# Reading the interface of a minibinder for a DNA repair protein

The starting design is a 70-residue minibinder that sets its second and third helices against a bacterial methylated-DNA--protein-cysteine methyltransferase. All structures and outcomes here are computed predictions, not laboratory measurements.

Target: MFNQLIHTPIGWLNIKASDKGVVAIEFNADQAASQKMNTVTQQCFEQLSEYFTGVRKVFSVSLDMQGTDFQQQVWRALEQVEFGQTCSYTDIAVGVSSPKAVRAVGAANGRNPVPIIVPCHRVIGRSGKLTGYAGGIDTKAWLLTHEGTNFLSK

Starting binder: MDYANFTDEEYVEEFIYLYRELTGEEPTEEEIDEFREAVEELRALGLLKDPAFLYETLRDIVLFIYDELR

Predicted structure:
Amino acid sequence: MFNQLIHTPIGWLNIKASDKGVVAIEFNADQAASQKMNTVTQQCFEQLSEYFTGVRKVFSVSLDMQGTDFQQQVWRALEQVEFGQTCSYTDIAVGVSSPKAVRAVGAANGRNPVPIIVPCHRVIGRSGKLTGYAGGIDTKAWLLTHEGTNFLSK
Amino acid sequence: MDYANFTDEEYVEEFIYLYRELTGEEPTEEEIDEFREAVEELRALGLLKDPAFLYETLRDIVLFIYDELR
Repeated sequence: MFNQLIHTPIGWLNIKASDKGVVAIEFNADQAASQKMNTVTQQCFEQLSEYFTGVRKVFSVSLDMQGTDFQQQVWRALEQVEFGQTCSYTDIAVGVSSPKAVRAVGAANGRNPVPIIVPCHRVIGRSGKLTGYAGGIDTKAWLLTHEGTNFLSK
Repeated sequence: MDYANFTDEEYVEEFIYLYRELTGEEPTEEEIDEFREAVEELRALGLLKDPAFLYETLRDIVLFIYDELR
């Protein structure tokens, strides 16, 4: 397992990668942690840096996410939600051909191991209010504001 | 704990336990009803058969319901 730390407007993140792709992005990373970088962590570092400066809207780094078939389906559906757009949990449920499975989709969305790049922050509740996010509601609000999207604050 | 063999009421009892553990609060009747719907979603998807998946997923559903309704 390889890792690389990045300092961003939303705090320190830890990029975790295998030789095949990005495995995880962890919020609130310890800035003093050791690093063991590879080509994947370096590419991810560059792309995240470009995203946070506002020049990158689409990521091309390879992913190596672990999860059940259902989780993988949800995360692939999330990848289709473009920069500057939002969708509902119901939209994702329809997108995975399970239109009634809103709560199961919500659970899978929250378990996303590679936030930002797999854009779970772009899924909002049907009221338009921000709901749970692995990095906290303030982080979700920051990302959506950065992308120029509208949402209702709590 | 073998969630795959739980009755609907045993799932509700586990929801209440997990809700208290994760939030420190008591679930409302509305939140319990939301959880019953989540169990039906998992049943329809065939996902009630995998105990390891359920262990993580029930906790995620508690947090989803809490975040949506609170």

The binder's helix 2 lies across target K100 to A104, and the following loop meets target F70. Helix 3 runs from target T68, past R111 and Y89, to T131 and G132. Substitutions are always in the binder, and each design is compared with the baseline, the best design so far.

## 1. E41R and D67H

Binder E41 forms a salt bridge with target R103 and hydrogen-bonds to the backbone of V102 to A104. Binder D67 hydrogen-bonds to the backbone of target G132. Does this design gain or lose predicted affinity?

It loses a great deal, and no reliable pose emerges. Arginine probably puts a positive charge where the target favors a negative one, though D67H may contribute.

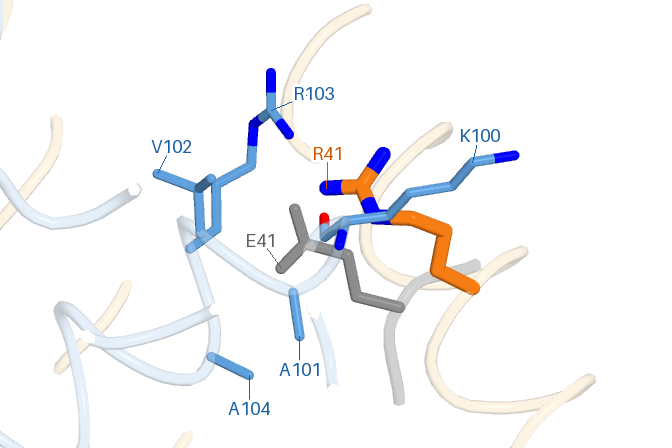
E41R, overlaid on the earlier pose beside target K100 to A104, with the old side chain gray, the new one orange and target residues blue. Only one of the repeated predictions is pictured each time, with dashes for its possible hydrogen bonds; some don't hold up in repeat predictions, and the text doesn't count them.

## 2. E41D and E68S

Binder E41 reaches target R103 and the surrounding backbone, while binder E68 hydrogen-bonds to target T131. Is predicted binding better or worse?

Much worse, with the binder's placement uncertain. Aspartate keeps the charge but may be too short to reach the backbone. Serine also shortens position 68, so the blame cannot be divided.

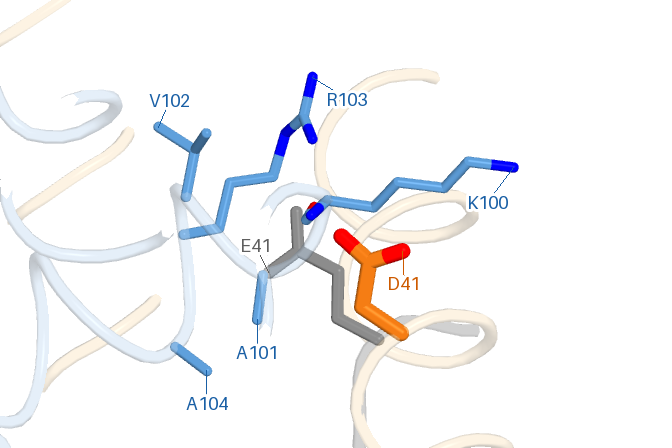
E41D, overlaid on the earlier pose beside target K100 to A104.

## 3. L47E and E56Q

Binder L47 rests against target F70, and binder E56 forms a salt bridge with target R111. Is this design expected to hold on more tightly?

Seemingly yes. Binder E47 keeps the F70 contact and adds a hydrogen bond to target T68, while Q56 still touches R111. The new bond may outweigh the lost salt bridge, though neither substitution is tested alone.

Elsewhere, binder E41 loses its bond to target V102, E68 loses its bond to T131, and D67 makes less contact with G132. Both substitutions carry forward into the new baseline.

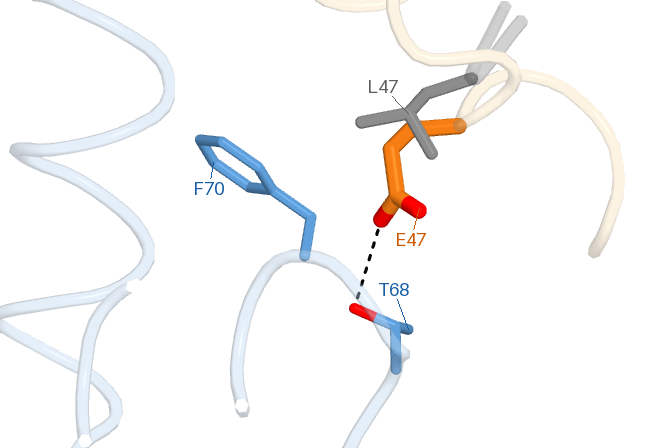
L47E with target T68 and F70.

## 4. E41L and L69F

Binder E41 bonds to target R103 and A104, whereas binder L69 only grazes target R126. Does predicted affinity rise or fall?

It falls sharply, leaving no dependable pose. Leucine can form neither a salt bridge nor side-chain hydrogen bonds, a likelier cause than the change at peripheral position 69.

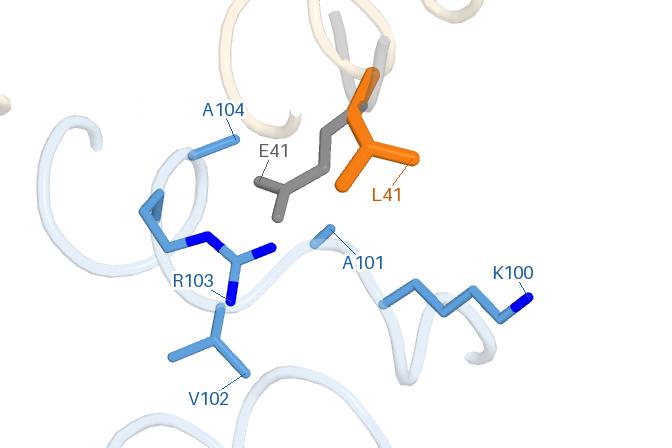
E41L with target K100 to A104.

## 5. E41Y and E68D

Binder E41 pairs with target R103, and binder E68 now just brushes target Y89, G125 and R126. Does the modelled binding improve or worsen?

It worsens greatly, and the model cannot place the binder with confidence. Tyrosine can hydrogen-bond, but its bulky, neutral ring is probably a poor stand-in for a carboxylate. The share due to E68D is unknown.

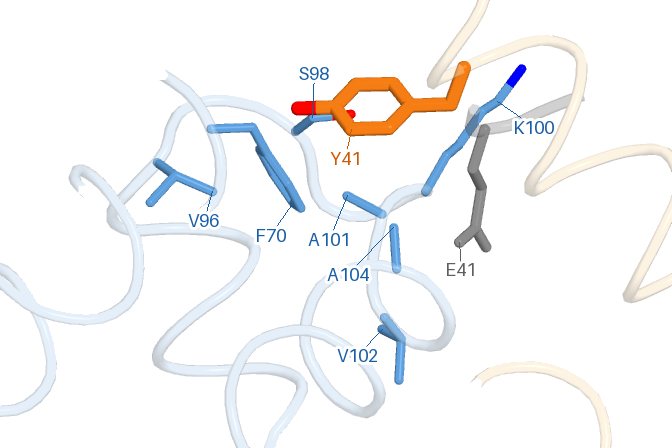
E41Y with target F70, S98, K100, A101, V102 and A104.

## 6. E37P and E41I

Binder E37 leans on target R103, a helical turn away from binder E41 and its salt bridge. Is the predicted grip any tighter?

Seemingly not; it loosens greatly, and no trustworthy pose remains. Proline may distort helix 2, while isoleucine removes the polar bonds at position 41.

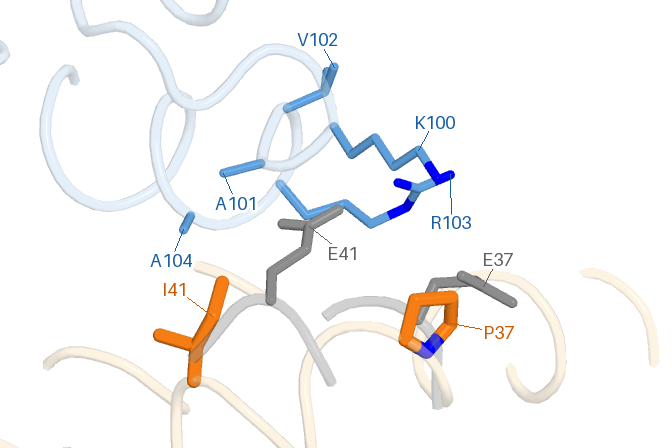
E37P and E41I, overlaid on the earlier pose beside target K100 to A104.

## 7. L45F and D67S

Binder L45 touches target F70. Binder D67 lies against target T131 and hydrogen-bonds to the G132 backbone. Is affinity predicted to be gained or lost?

Lost, by a wide margin. Binder F45 keeps F70 and adds target S98 and A101, but S67 only skims T131 and G132. Serine may be too small for its patch, or the new ring may fit awkwardly despite its extra contacts.

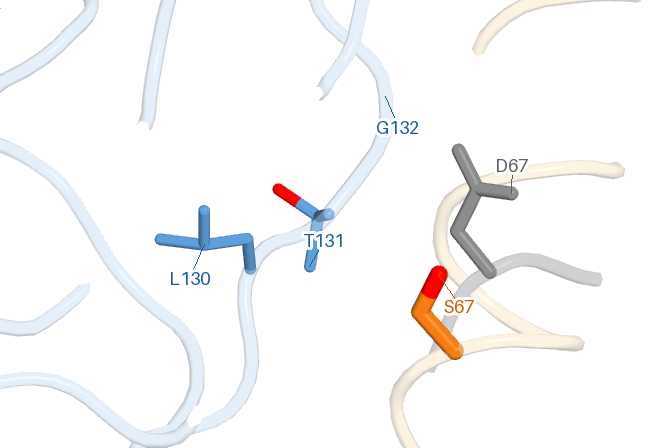
D67S with target L130, T131 and G132.

## 8. Q56D and F64I

Binder Q56 touches target R111, and binder F64 nestles against target Y89, R103 and G106. Do these substitutions leave predicted binding better or worse?

Far worse, with no settled pose. Aspartate might be expected to suit R111, so suspicion falls on isoleucine, which lacks a flat ring to cover this surface. The pair does not separate the two effects.

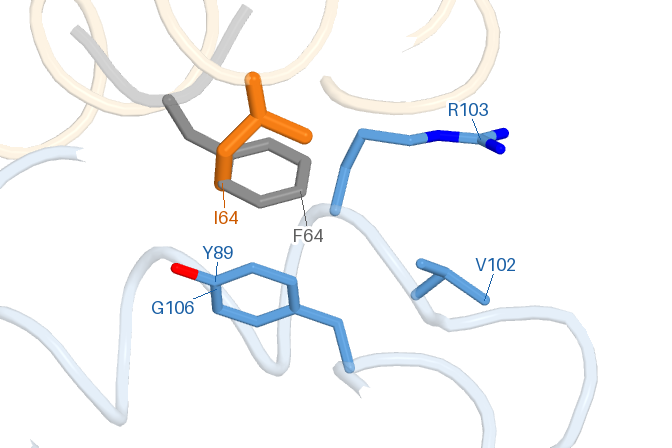
F64I with target Y89, V102, R103 and G106.

## 9. E41V and F64W

Binder E41 bonds to target R103, which binder F64 also touches, along with Y89 and G106. Does this design hold more tightly in the model?

Seemingly not; its grip is far weaker and its pose unreliable. Valine's missing carboxylate is the likely cause, given the earlier losses at position 41, so this says little about tryptophan.

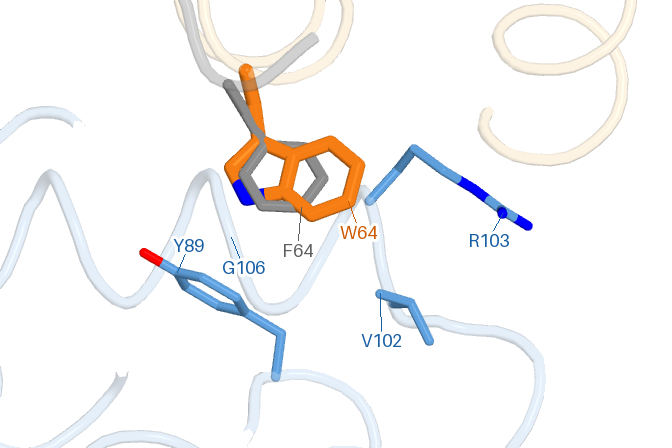
F64W with target Y89, V102, R103 and G106.

## 10. E34Q and E41V

Binder E34 and E41 each form a salt bridge with target R103. Does computed affinity go up or down?

Far down. Binder Q34 merely touches R103, and V41 touches target K100 and A101 without bonding to the backbone. Binder E37 takes up a salt bridge with R103, but this apparently cannot make up for the lost bonds.

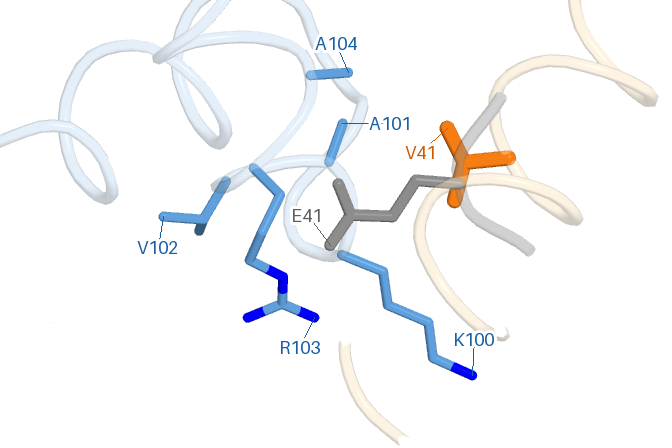
E41V with target K100 to A104.

## 11. I61M and E68K

Binder I61 lightly touches target R103 and A107, and binder E68 grazes target Y89, G125 and R126. Is the binder predicted to bind better or worse?

Much worse. Binder M61 makes fuller contact with R103, but K68 brings a positive charge close to that same arginine. Repulsion is plausible, although methionine could also disturb the fit.

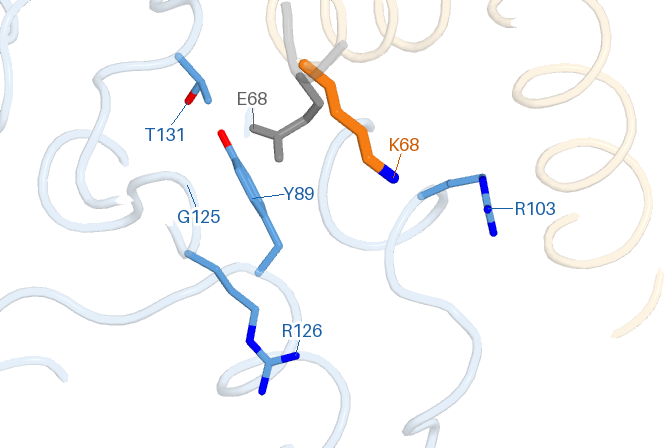
E68K with target Y89, R103, G125, R126 and T131.

## 12. T57I and D67N

Binder T57 makes slight contact with target A107. Binder D67 touches target T131 and bonds to the G132 backbone. Is a tighter hold expected?

Seemingly yes, and much tighter. Binder I57 brushes target T68 and Q71, N67 rests on G132 without the hydrogen bond, and E68 regains its bond to T131.

These modest changes do not fully explain so large a gain. Isoleucine may steady helix 3, or a neutral residue at 67 may let its acidic neighbor settle. Both substitutions join the baseline.

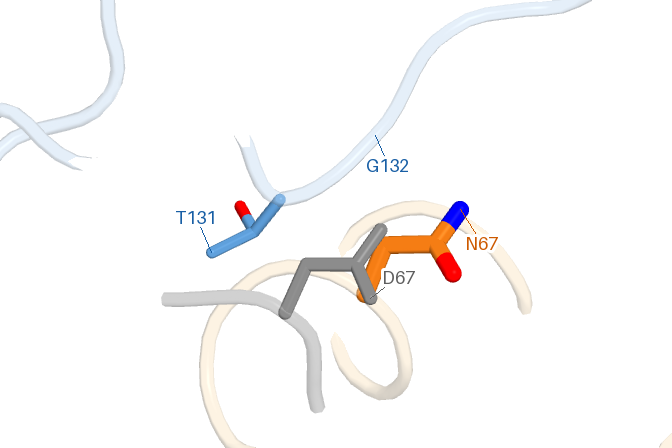
D67N with target T131 and G132.

## 13. F6W and E37K

Binder F6 has no consistent target contact, while binder E37 lies against target R103. Does this design gain or lose predicted affinity?

Neither. Binder W6 stays out of the interface, and K37 still touches R103 despite their like charges. Position 37 may be exposed enough for water to soften the repulsion. The baseline is unchanged.

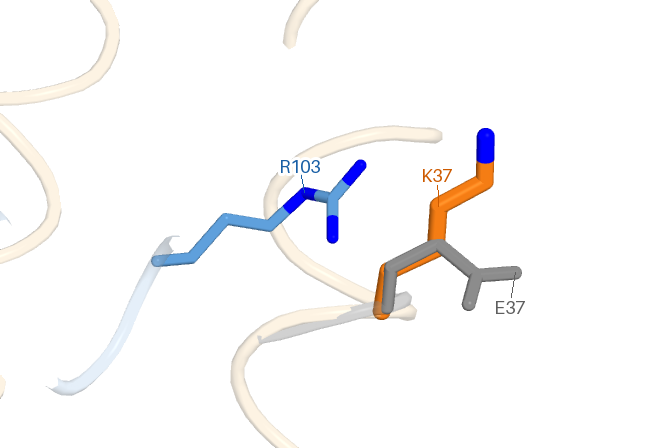
E37K with target R103.

## 14. E34V and I57M

Binder E34 forms a salt bridge with target R103, and binder I57 skims target T68 and Q71. Is modelled binding better or worse?

Far worse. Binder V34 touches R103 but cannot bond to it, and E37 takes over the salt bridge. Binder M57 keeps the same light contacts, while I61 loses its contact with target A107. Losing a polar partner for R103 may be costly, as may a shift in helix 3.

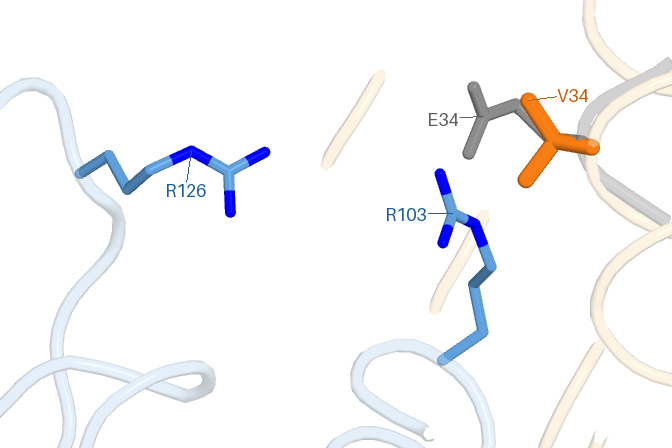
E34V with target R103 and R126.

## 15. E47L and F64E

Binder E47 hydrogen-bonds to target T68 and touches F70. Binder F64 covers target Y89, R103 and G106. Does the predicted grip tighten?

Seemingly not; it loosens severely, and no credible pose is found. Leucine gives up the T68 bond, and glutamate at 64 probably cannot replace the ring's broad contact, even with an arginine nearby.

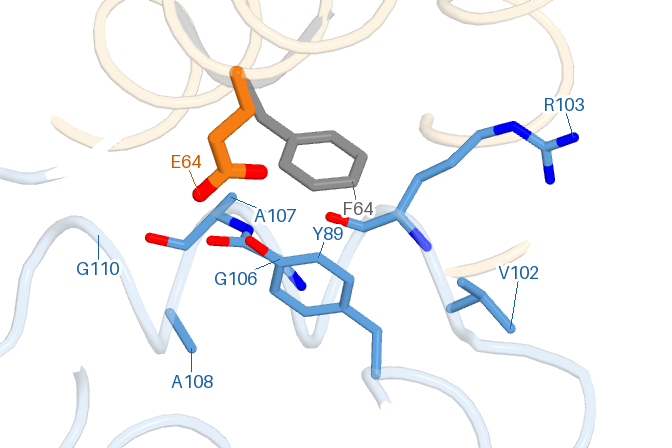
F64E, overlaid on the earlier pose beside target Y89, R103, G106 and A107.

## 16. E34Q and F64W

Binder E34 pairs with target R103, and binder F64 sits against target Y89, R103 and G106. Does expected affinity rise or fall?

Neither; it stays about level, and the baseline stands. Binder Q34 hydrogen-bonds to R103, and W64 keeps the ring's contacts. A polar residue at 34 and an aromatic one at 64 seem sufficient. This points to E41V as the main problem in designs 9 and 10, although the baseline has since changed.

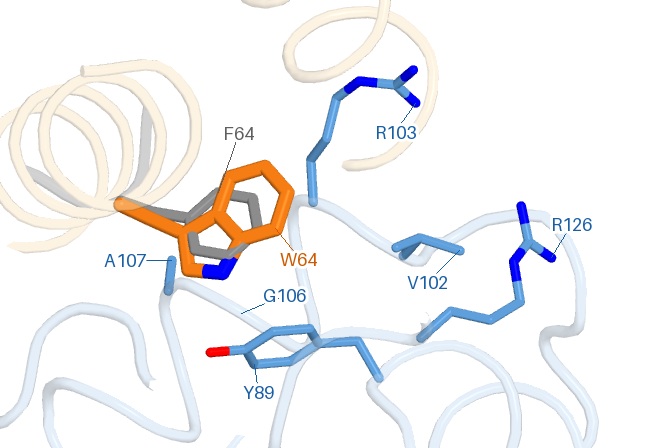
F64W with target Y89, R103, G106 and A107.

## 17. E41A and I57P

Binder E41 bonds to target R103 and A104, while binder I57 grazes target T68 and Q71. Is predicted binding left better or worse?

Much worse, with the pose in doubt. Alanine removes the carboxylate, and proline probably disrupts helix 3. Either might be enough.

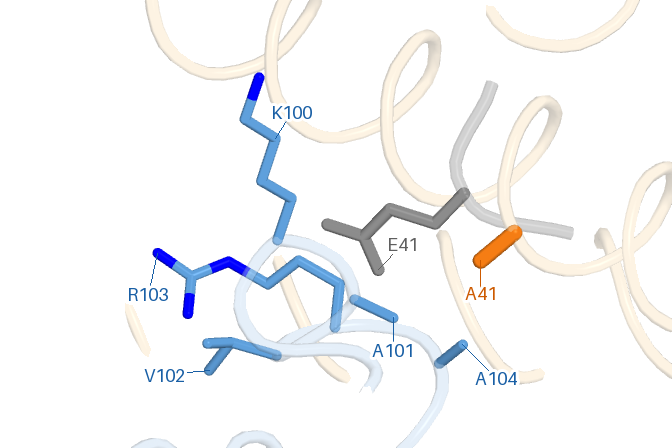
E41A with target K100 to A104.

## 18. A38E and E47L

Binder A38 sits against target R103, and binder E47 bonds to target T68 beside F70. Is this design predicted to hold more tightly?

Seemingly not; its grip loosens greatly, and the binder shifts. Binder E38 takes on the R103 salt bridge and bonds to the backbone of target V102 to A104, while E41 moves toward target S98 and K100. Binder L47 keeps F70 but loses T68.

The site evidently attracts glutamate, but filling it from position 38 may pull the rest of the interface out of register. The lost T68 bond may add to the cost.

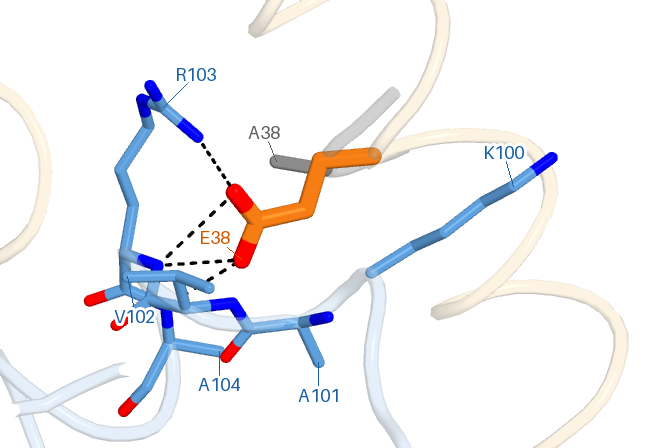
A38E with target K100 to A104, with the old binder overlaid on the new pose.

## What the predictions favor

Design 12 is the best overall, carrying L47E, E56Q, T57I and D67N. It is predicted to bind far better than the start, with a confidently modelled interface.

Final binder: MDYANFTDEEYVEEFIYLYRELTGEEPTEEEIDEFREAVEELRALGELKDPAFLYQILRDIVLFIYNELR

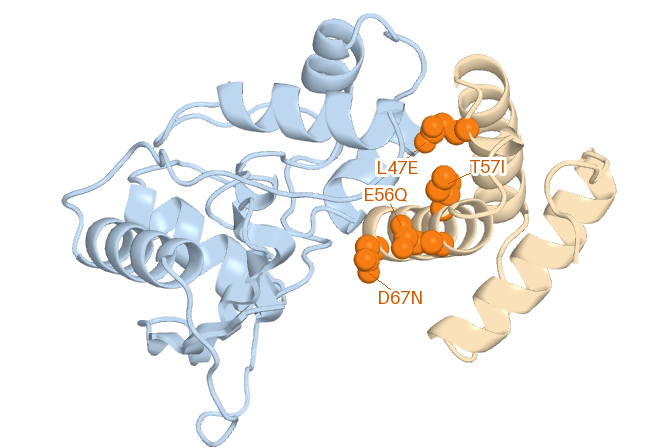
The whole final complex, with the target pale blue, the binder pale orange and side chains that differ from the start as orange spheres.

Above all, the predictions favor glutamate at binder position 41, where it pairs with target R103 and accepts hydrogen bonds from the backbone of R103 and A104. Every design that replaces it fares far worse, though each carries a second substitution. Around it, they favor a small residue at binder 38, a polar partner for R103 at 34, and an aromatic ring at 64 against target Y89, R103 and G106.

Farther out, the favored binder has E47 bonding to target T68, L45 against F70, and D60 pairing with R111 beside a neutral Q56. It also has I57 near target T68 and Q71, N67 against G132, and E68 bonding to T131. Binder positions 6 and 37 look tolerant.

With the caution that substitutions come in pairs, the predictions argue against proline within these helices, lysine at binder 68, serine at 67, a nonaromatic residue at 64, and a competing glutamate at 38.